Client: My target is a ProQ/FinO domain-containing protein from Betaproteobacteria, and the chain I have may be only one domain of it. The binder is a nanobody, and I number both chains sequentially.

Target sequence: MPNIPQHRDPVLAQLIAAYPAFRDTRPLALGIHKLIMAAHPEIDKGALRKTLQRYTAATKYLKAIAAGGARFGLDGQPAGEITAEQQKQAADSVKERFRKQAEQRREMLKAQEHQTKLNQLVDKFKQR

Starting nanobody: EVQLVESGGGLVQAGGSLRLSCVASGITLENHVTAWYRQPPGNERDWVATIYNGLTAYADSVKGRFTVSRDNAKNTLYLQMNSLEPEDTATYYCWDLDAEIWGQGTLVTVSS

Backbone model:
Amino acid sequence: MPNIPQHRDPVLAQLIAAYPAFRDTRPLALGIHKLIMAAHPEIDKGALRKTLQRYTAATKYLKAIAAGGARFGLDGQPAGEITAEQQKQAADSVKERFRKQAEQRREMLKAQEHQTKLNQLVDKFKQR
Amino acid sequence: EVQLVESGGGLVQAGGSLRLSCVASGITLENHVTAWYRQPPGNERDWVATIYNGLTAYADSVKGRFTVSRDNAKNTLYLQMNSLEPEDTATYYCWDLDAEIWGQGTLVTVSS
């Protein structure tokens, strides 16, 4: 049950340390990876691509897109807007994730209820 | 031939301003990542500022004092340097990430 994030992505850790846009999970400007590559030539391009793919796919980021508004550059300046289509796609994705989570919880509760009823029946047979 | 040519460097007093230009020939800068770097005397080349399609980013040491811009019609990258300090003394280089080329540099000397 650990809720503390592990630093399994050293590129992401570096970006969070350097830029409020990553720290605050702000919607990122299109092409942000090019600014990062120029400022941080030591970061492997493949690792950066994977980091950004994972980061922008996370539920927290999708919620930020679903809220709409501006996209932001590395220094926090507004740089472009979230389109209505992007906003809707993100909102739909978040909804679907919550729907699946609720379904999984419901199935777990059904399984627990079934096991409880089986245990009660076993106890009754023991007593006759 | 592909070239980046910087100009606008010189001697300036602390608190002063300079505008550097970087003219590209043989390539088109539009949609490229272009940047300014500087090399202080006896030190390594340091990143200063980047521009890509209107997006900009700055090193902490120059934020609020320097502004990078690009005029795509003139195929020219600019660096407006205000409130110059002696620590800004360096050779300034224009760089194009996509073409992987550097300019020859322009010297900026800031006197106290």

What does the site look like?

Consultant: It joins a helical stretch, including Lys34, Leu35, Met37, Ala38 and Ala39, to nearby loops that contribute residues such as Tyr19, Ala29, Gly31, Leu74 and Asp75. Much of it is greasy and finely contoured, with small alanines beside larger side chains, while Lys34 and Asp75 bring opposite charges. All the structures and all the shifts in binding discussed here are computed, and no experiment has confirmed them. The starting nanobody has no reliably modelled placement on the target, so its own contacts can't be read.

Client: Then I start with p.Thr50Val, in the second binding loop, CDR2. I can't say what Thr50 touches. Is this substitution likely to strengthen binding?

Consultant: Yes, likely: the predicted gain is plain, and this variant becomes the reference. The model now gives a dependable placement, with Val50 resting against the target's Leu35 and Ala38. Valine is about the size of threonine but lacks its hydroxyl, which probably suits these greasy neighbors.

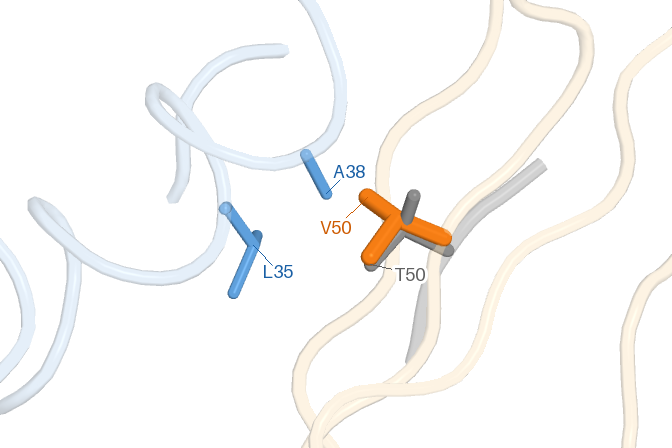
Close-up of p.Thr50Val, with the old side chain in gray, the new one in orange and the target's Leu35 and Ala38 in blue. In every panel, a dashed line is a polar contact in that particular model; the text follows the consensus of the predictions, so the two can differ.

Client: Next is p.Val33Asn, in CDR1. In the reference, Val33 lies against the target's Lys34. For this variant, what is the direction of any change in binding?

Consultant: Downward: binding is predicted to deteriorate by a large margin, so the reference stays. The modelled placement is lost, and no contact can be assigned to Asn33. A likely reason is polarity, since valine can cover the carbon chain of Lys34 with a greasy surface and asparagine cannot do so as well.

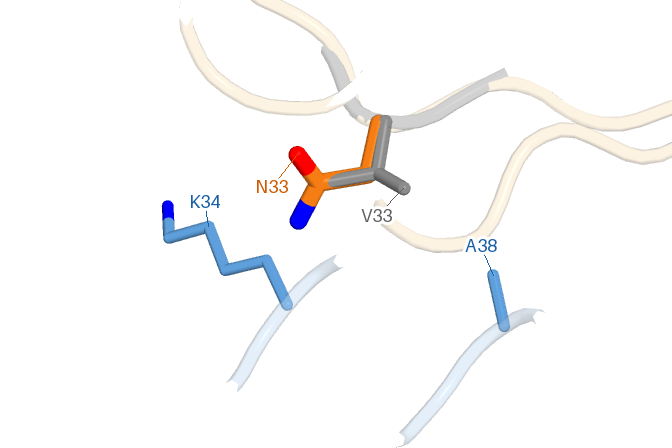
Close-up of p.Val33Asn laid onto the earlier design's pose, with the target's Lys34 and Ala38.

Client: Back in CDR2, Ala57 sits against the target's Leu74. Is p.Ala57Val likely to be harmful to binding?

Consultant: Yes, likely harmful, to a plain degree in the prediction. The reference keeps Ala57. With valine the model can't place the binder reliably, so there are no new contacts to compare. The extra bulk may be too much for the space beside Leu74.

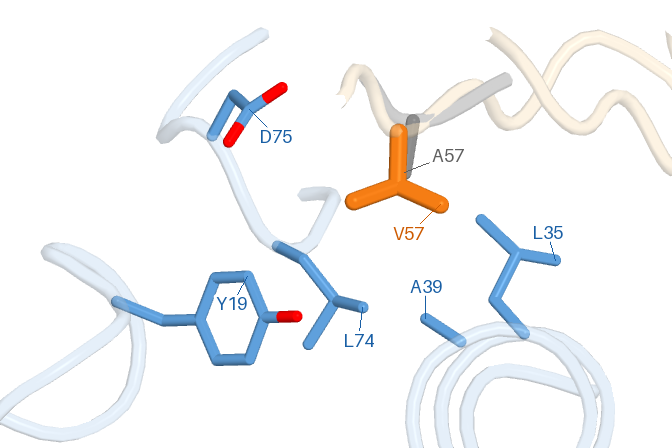
Close-up of p.Ala57Val, with the target's Tyr19, Leu35, Ala39, Leu74 and Asp75.

Client: In CDR3, Leu97 packs against the target's Met37. Would the binder bind better or worse after p.Leu97Phe?

Consultant: Worse, according to the prediction, and plainly so. Leu97 remains in the reference. The variant has no trustworthy placement, so what Phe97 would touch is unknown. Phenylalanine is also greasy, so the trouble is more likely its larger, stiffer ring than its polarity.

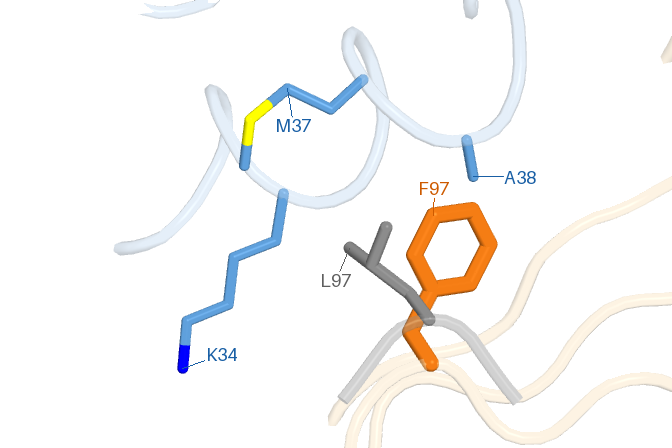
Close-up of p.Leu97Phe, with the target's Lys34, Met37 and Ala38.

Client: Ala35, in CDR1, makes only a light contact with the target's Ala38. Is p.Ala35Trp likely to strengthen binding?

Consultant: No, it probably weakens it, and the predicted loss is large. The variant is dropped. Its placement dissolves in the model, leaving no contacts for Trp35. Tryptophan is far bulkier than alanine, and there is probably no room for it where the two chains already meet closely.

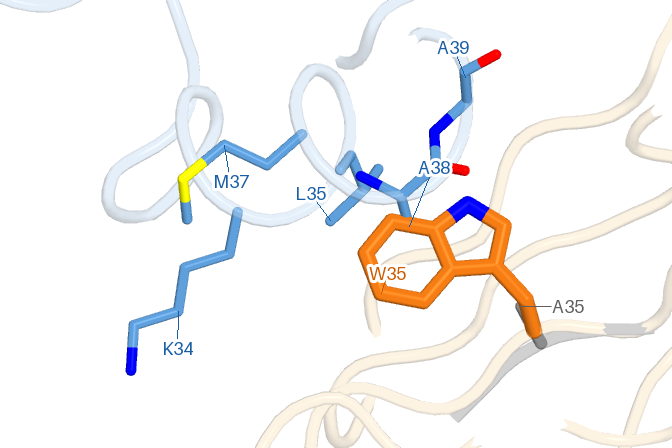
Close-up of p.Ala35Trp laid onto the earlier design's pose, with the target's Lys34, Leu35, Met37, Ala38 and Ala39.

Client: Leu55, in CDR2, touches three target residues: Ala29, Leu35 and Ala79. For the p.Leu55Met variant, which way does binding move?

Consultant: No directional change is predicted, and the reference carries on with Leu55. Met55 still packs against Leu35 and Ala79 but gives up Ala29. Nearby, the binder's Tyr52 trades its packing on Leu35 for packing on Gly31. Leucine and methionine are both greasy and similar in size, which probably explains the tie.

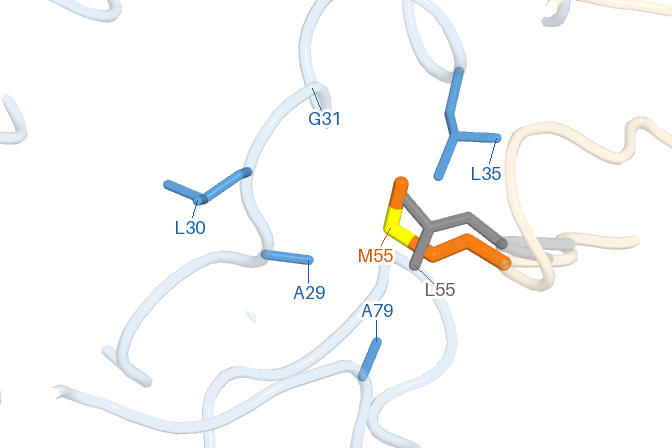
Close-up of p.Leu55Met, with the target's Ala29, Leu30, Gly31, Leu35 and Ala79.

Client: Thr56 is the next residue along. Its backbone hydrogen-bonds to the target's Gln77. Is p.Thr56Lys likely to be harmful to binding?

Consultant: Yes, likely harmful, with a large predicted loss, so Thr56 stays. The model finds no dependable placement for the variant, and the hydrogen bond can no longer be counted on. Since the backbone makes that bond, the side chain matters indirectly: a long, charged lysine probably disturbs how this stretch sits.

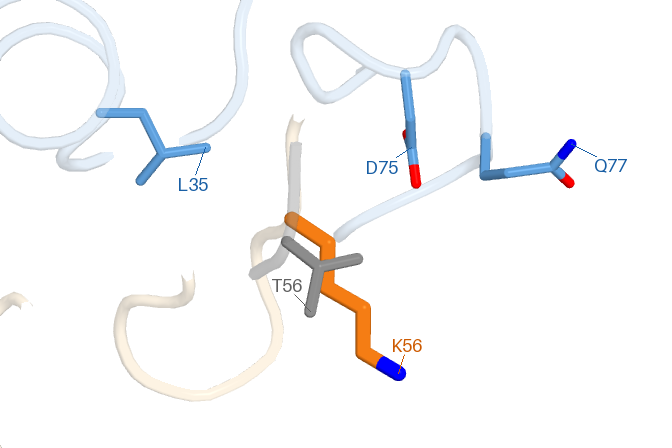
Close-up of p.Thr56Lys, with the target's Leu35, Asp75 and Gln77.

Client: Now two substitutions together: p.Thr34Leu in CDR1 and p.Leu97Met in CDR3. Thr34 has no lasting contact with the target, while Leu97 packs against Met37. Would the binder bind better or worse after both?

Consultant: Better, and by a large predicted margin. The pair is carried forward as the new reference. Met97 now reaches both Met37 and Ala38, while Leu34 still has no steady contact with the target. The binder's Tyr37 loses its packing on Pro41. Methionine's slim, flexible chain may fit this greasy patch well, but the two changes were never separated, so neither can claim the gain.

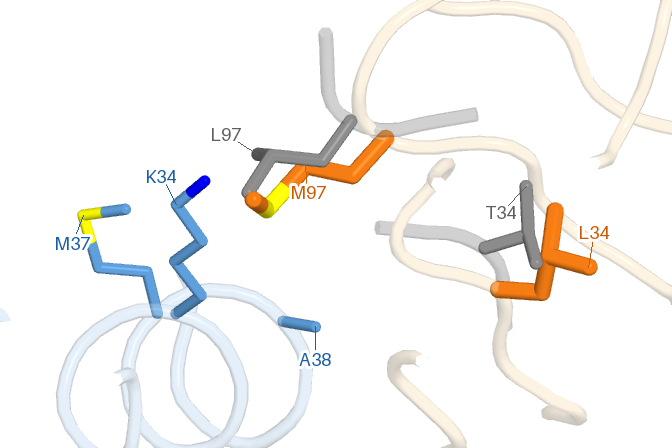
Close-up of p.Leu97Met and p.Thr34Leu, with the target's Lys34, Met37 and Ala38.

Client: With that new reference, I return to position 50, where Val50 packs on the target's Leu35. Is the reversal, p.Val50Thr, likely to strengthen binding?

Consultant: No, probably neutral, so Val50 is kept. Thr50 is modelled against Leu35 and Ala38, much as valine was. The two side chains are nearly the same size, which may be what counts most here. The advantage valine showed in the starting design doesn't reappear in this improved background.

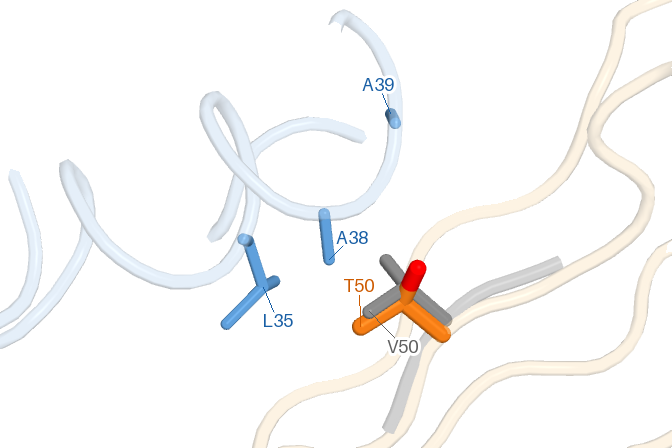
Close-up of p.Val50Thr, with the target's Leu35, Ala38 and Ala39.

Client: Position 56 again, this time with a gentler change, p.Thr56Ser. The backbone of Thr56 still bonds to the target's Gln77. What is the direction of change?

Consultant: Downward: binding is predicted to deteriorate, plainly though not drastically. The reference is unchanged. Ser56 makes only glancing contact with Leu35, Asp75 and Gln77, and the backbone hydrogen bond is no longer seen. Serine keeps the hydroxyl but lacks threonine's methyl group, so that small greasy part may help hold the loop in place.

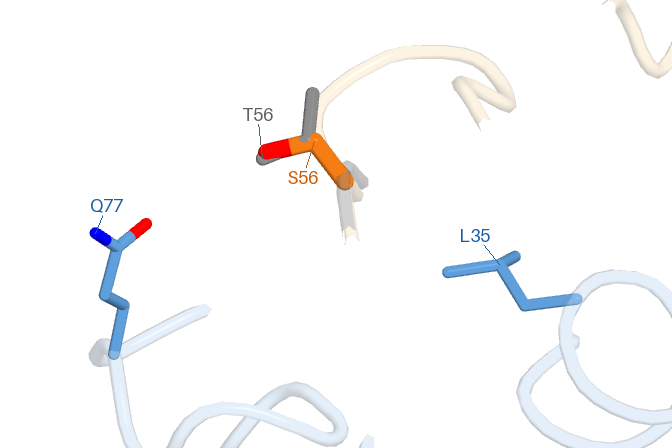
Close-up of p.Thr56Ser, with the target's Leu35 and Gln77.

Client: Tyr58, at the end of CDR2, uses its backbone to hydrogen-bond with the target's Asp75. Is p.Tyr58Ser likely to be harmful to binding?

Consultant: No, likely neutral, and the reference keeps its tyrosine. Ser58 makes the same backbone hydrogen bond to Asp75. The tyrosine ring is apparently not essential, presumably because the contact that matters doesn't come from the side chain.

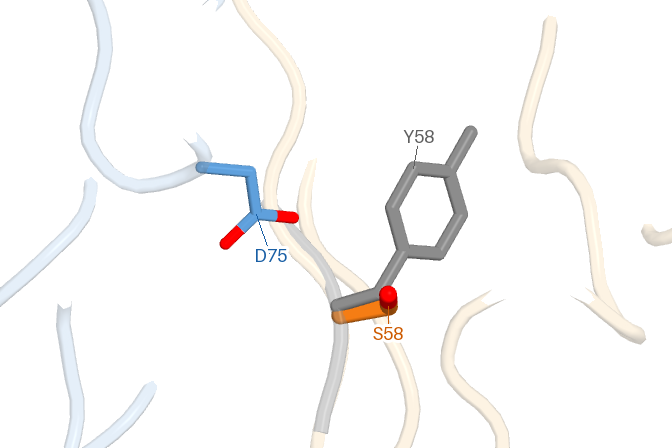
Close-up of p.Tyr58Ser, with the target's Asp75.

Client: Glu100, in CDR3, has no steady contact with the target. Would the binder bind better or worse after p.Glu100Asn?

Consultant: Better, by a plain predicted margin, and Asn100 joins the reference. Yet Asn100 has no steady contact either, so the contacts don't explain the gain. The substitution removes a negative charge, but whether that is the cause remains open.

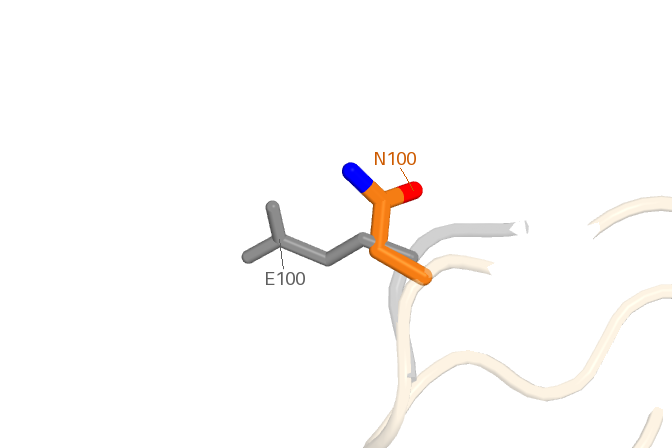
Close-up of p.Glu100Asn, with no target residue near enough to be drawn.

Client: Another pair, both in CDR2: p.Ala57Lys and p.Tyr58Phe. Ala57 packs on the target's Leu74, and the backbone of Tyr58 bonds to Asp75. Are they likely to strengthen binding?

Consultant: No, together they probably weaken it, and the predicted loss is large. Neither is adopted. The modelled placement collapses, taking both contacts with it. A long, charged lysine seems a poor match for greasy Leu74, but the pair doesn't show how much of the damage belongs to phenylalanine.

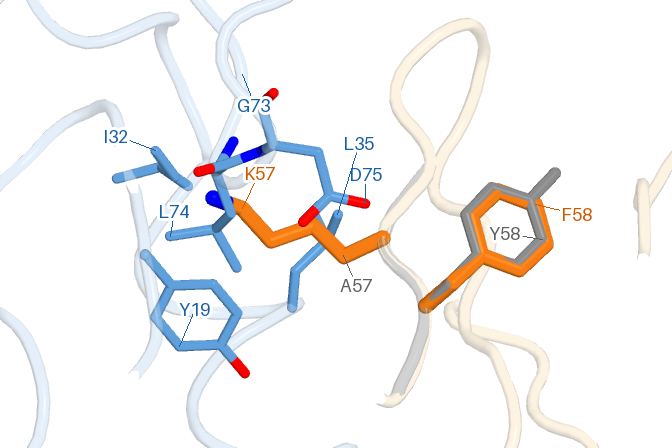
Close-up of p.Ala57Lys and p.Tyr58Phe laid onto the earlier design's pose, with the target's Tyr19, Ile32, Leu35, Gly73, Leu74 and Asp75.

Client: Tyr52, in CDR2, hydrogen-bonds to the target's Lys34 and packs on both Lys34 and Leu35. For the p.Tyr52Glu variant, which way does binding go?

Consultant: Downward: binding is predicted to deteriorate sharply, and Tyr52 stays. The variant has no credible placement, so no contact replaces the old ones. Glutamate's charge is opposite to that of Lys34, but it has no ring to cover Leu35, and attraction alone is probably not enough.

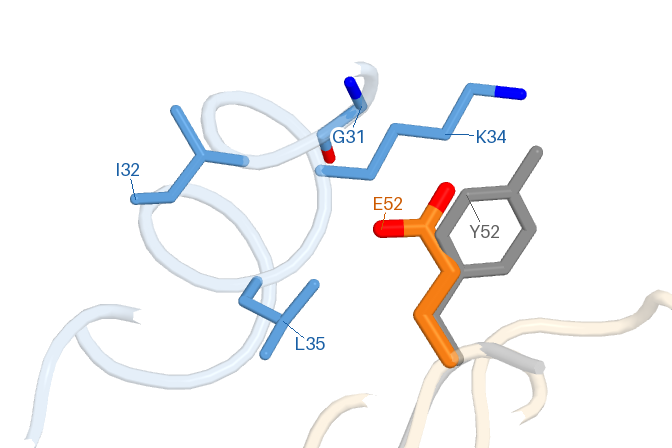
Close-up of p.Tyr52Glu laid onto the earlier design's pose, with the target's Gly31, Ile32, Lys34 and Leu35.

Client: A third pair: p.Leu55Ile and p.Ala57Leu. Leu55 packs on the target's Ala29 and Leu35, and Ala57 on Leu74. Is the pair likely to be harmful to binding?

Consultant: Yes, likely harmful, to a plain degree, so the reference stands. Oddly, the modelled interface gains contacts. Ile55 touches Leu35 and Ala79, while Leu57 reaches Tyr19, Leu35 and Leu74. Elsewhere on the binder, Trp47 hydrogen-bonds to the backbone of Ala39, Val50 packs on Ala39 and Met97 on Lys34. The one listed loss is Lys63's packing on Asp75. The contacts don't account for the decline, and the pair doesn't show which substitution is responsible.

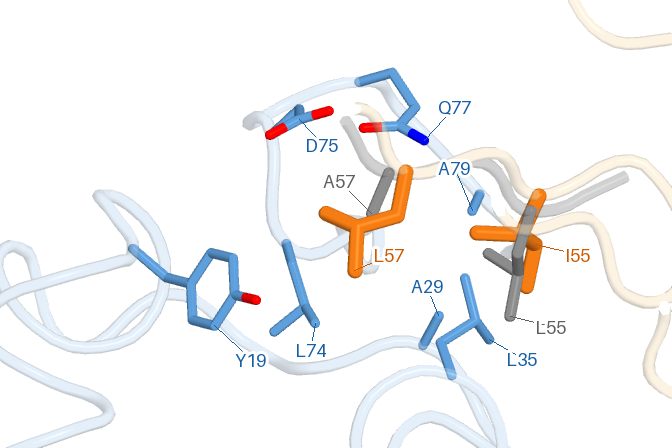
Close-up of p.Leu55Ile and p.Ala57Leu, with the target's Tyr19, Ala29, Leu35, Leu74, Asp75, Gln77 and Ala79.

Client: Position 58 again, where the backbone of Tyr58 bonds to the target's Asp75. Would the binder bind better or worse after p.Tyr58Trp?

Consultant: Worse, apparently, by a plain predicted margin. Tyr58 remains. Trp58 only grazes Asp75, and the backbone hydrogen bond is gone. The binder's Lys63 also loses both its packing and its salt bridge with Asp75. Tryptophan's greater bulk probably crowds this corner.

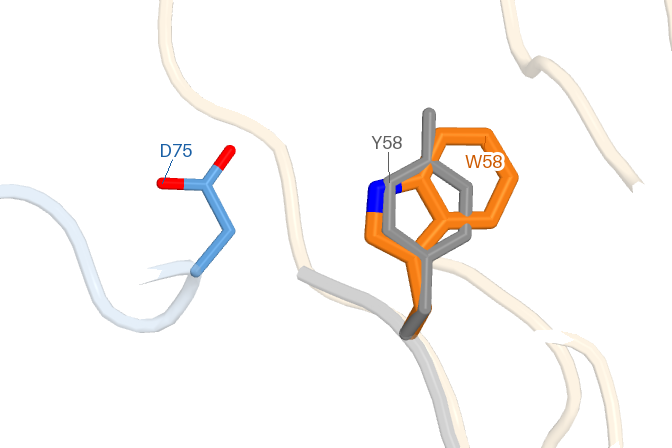
Close-up of p.Tyr58Trp, with the target's Asp75.

Client: Val50 now packs on the target's Leu35 and Ala38. Is p.Val50Phe likely to strengthen binding?

Consultant: No, it probably weakens it, with a large predicted loss, and the reference holds. The model can't settle on a placement, so Phe50 has no contacts to report. Valine and threonine both work here, which suggests that the larger ring simply takes up too much room.

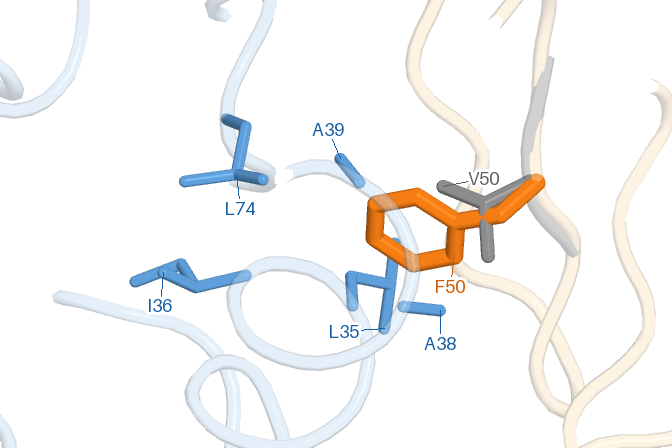
Close-up of p.Val50Phe laid onto the earlier design's pose, with the target's Leu35, Ile36, Ala38, Ala39 and Leu74.

Client: Leu55 packs on the target's Ala29 and Leu35. For the p.Leu55Gly variant, what is the direction of any change?

Consultant: Downward: a large deterioration is predicted, and Leu55 is retained. The placement disappears from the model. Glycine has no side chain to lay against Ala29 and Leu35, and it also makes the loop more flexible, so lost greasy contact is the likely reason.

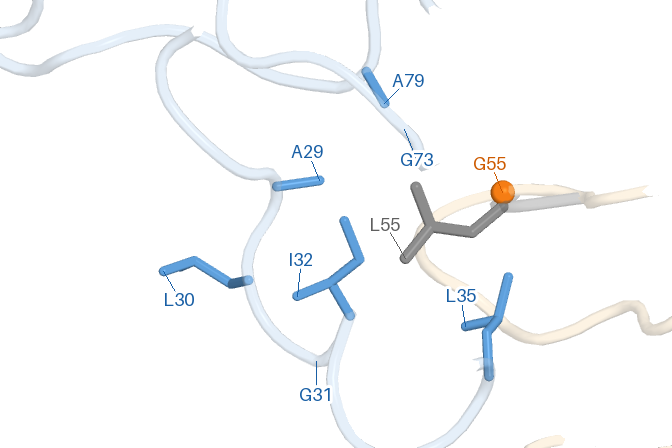
Close-up of p.Leu55Gly laid onto the earlier design's pose, with the target's Ala29, Leu30, Gly31, Ile32, Leu35, Gly73 and Ala79.

Client: Last, p.Tyr58Pro. The backbone of Tyr58 still bonds to the target's Asp75. Is this likely to be harmful to binding?

Consultant: No, likely neutral, and the reference is unchanged. Pro58 packs on Asp75 in place of the backbone hydrogen bond. Lys63 loses its packing and salt bridge with Asp75 but hydrogen-bonds to that residue's backbone. Tyr52 loses its hydrogen bond to Lys34, while Val50 gains packing on Ala39 and Leu55 on Gly31. These gains and losses may roughly cancel.

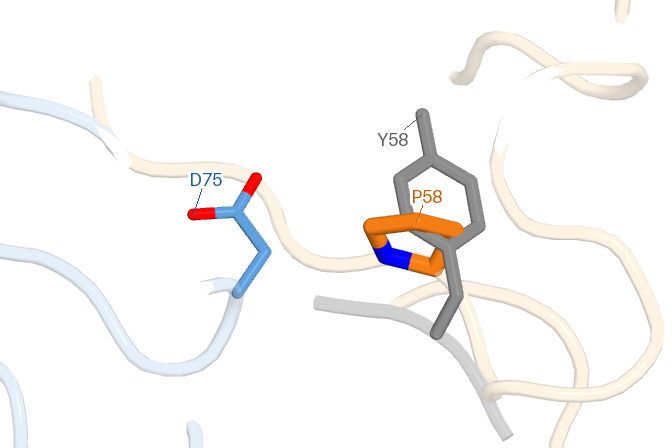
Close-up of p.Tyr58Pro, with the target's Asp75.

Client: So which design comes out on top?

Consultant: The one carrying p.Thr50Val, p.Thr34Leu, p.Leu97Met and p.Glu100Asn, which is predicted to bind far better than the starting nanobody.

Final nanobody: EVQLVESGGGLVQAGGSLRLSCVASGITLENHVLAWYRQPPGNERDWVAVIYNGLTAYADSVKGRFTVSRDNAKNTLYLQMNSLEPEDTATYYCWDMDANIWGQGTLVTVSS

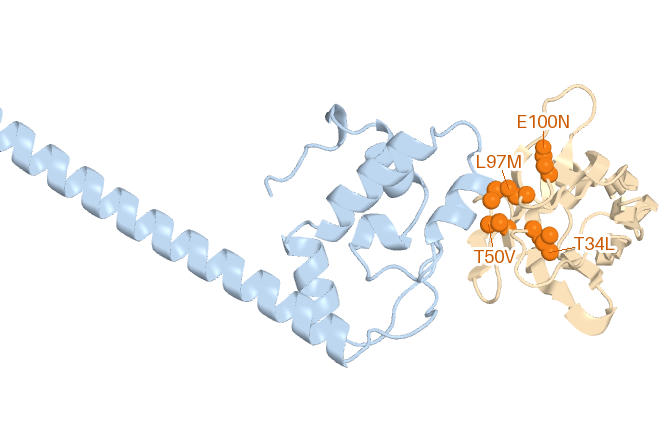
The whole final complex, with the target in pale blue, the binder in pale orange and the side chains that differ from the start as orange spheres.

Client: What does this target want from a binder?

Consultant: The predictions favor a close, mostly greasy fit, with CDR2 carrying much of it. Position 50 wants a small side chain, valine or threonine, against Leu35 and Ala38, and not phenylalanine. Position 52 wants tyrosine, which both packs and hydrogen-bonds at Lys34. Glutamate fails there. Position 55 wants leucine or methionine over Leu35, and glycine leaves it bare. Isoleucine was tried only within a losing pair.

Position 56 favors threonine over serine or lysine. Position 57 favors alanine beside Leu74: valine is predicted to be worse, and leucine and lysine appeared only in losing pairs. Position 58 accepts tyrosine, serine or proline near Asp75, but not tryptophan, and phenylalanine alone is untested.

In CDR1, position 33 favors valine over asparagine against Lys34, and position 35 should stay small. In CDR3, methionine at 97 is promising against Met37 and Ala38, though its gain came together with Leu34, and phenylalanine does poorly. Asparagine is preferred to glutamate at 100, for reasons the contacts don't reveal.

Lys63 is worth keeping for its salt bridge with Asp75, although it was never varied itself. The same caution applies to Tyr37, Trp47 and Trp95, which meet Ala38 or Ala39 in the final model. Above all, the predictions advise against forcing large rings into the tight spots at 35, 50 and 97, and against putting polar or charged groups where greasy contact does the work.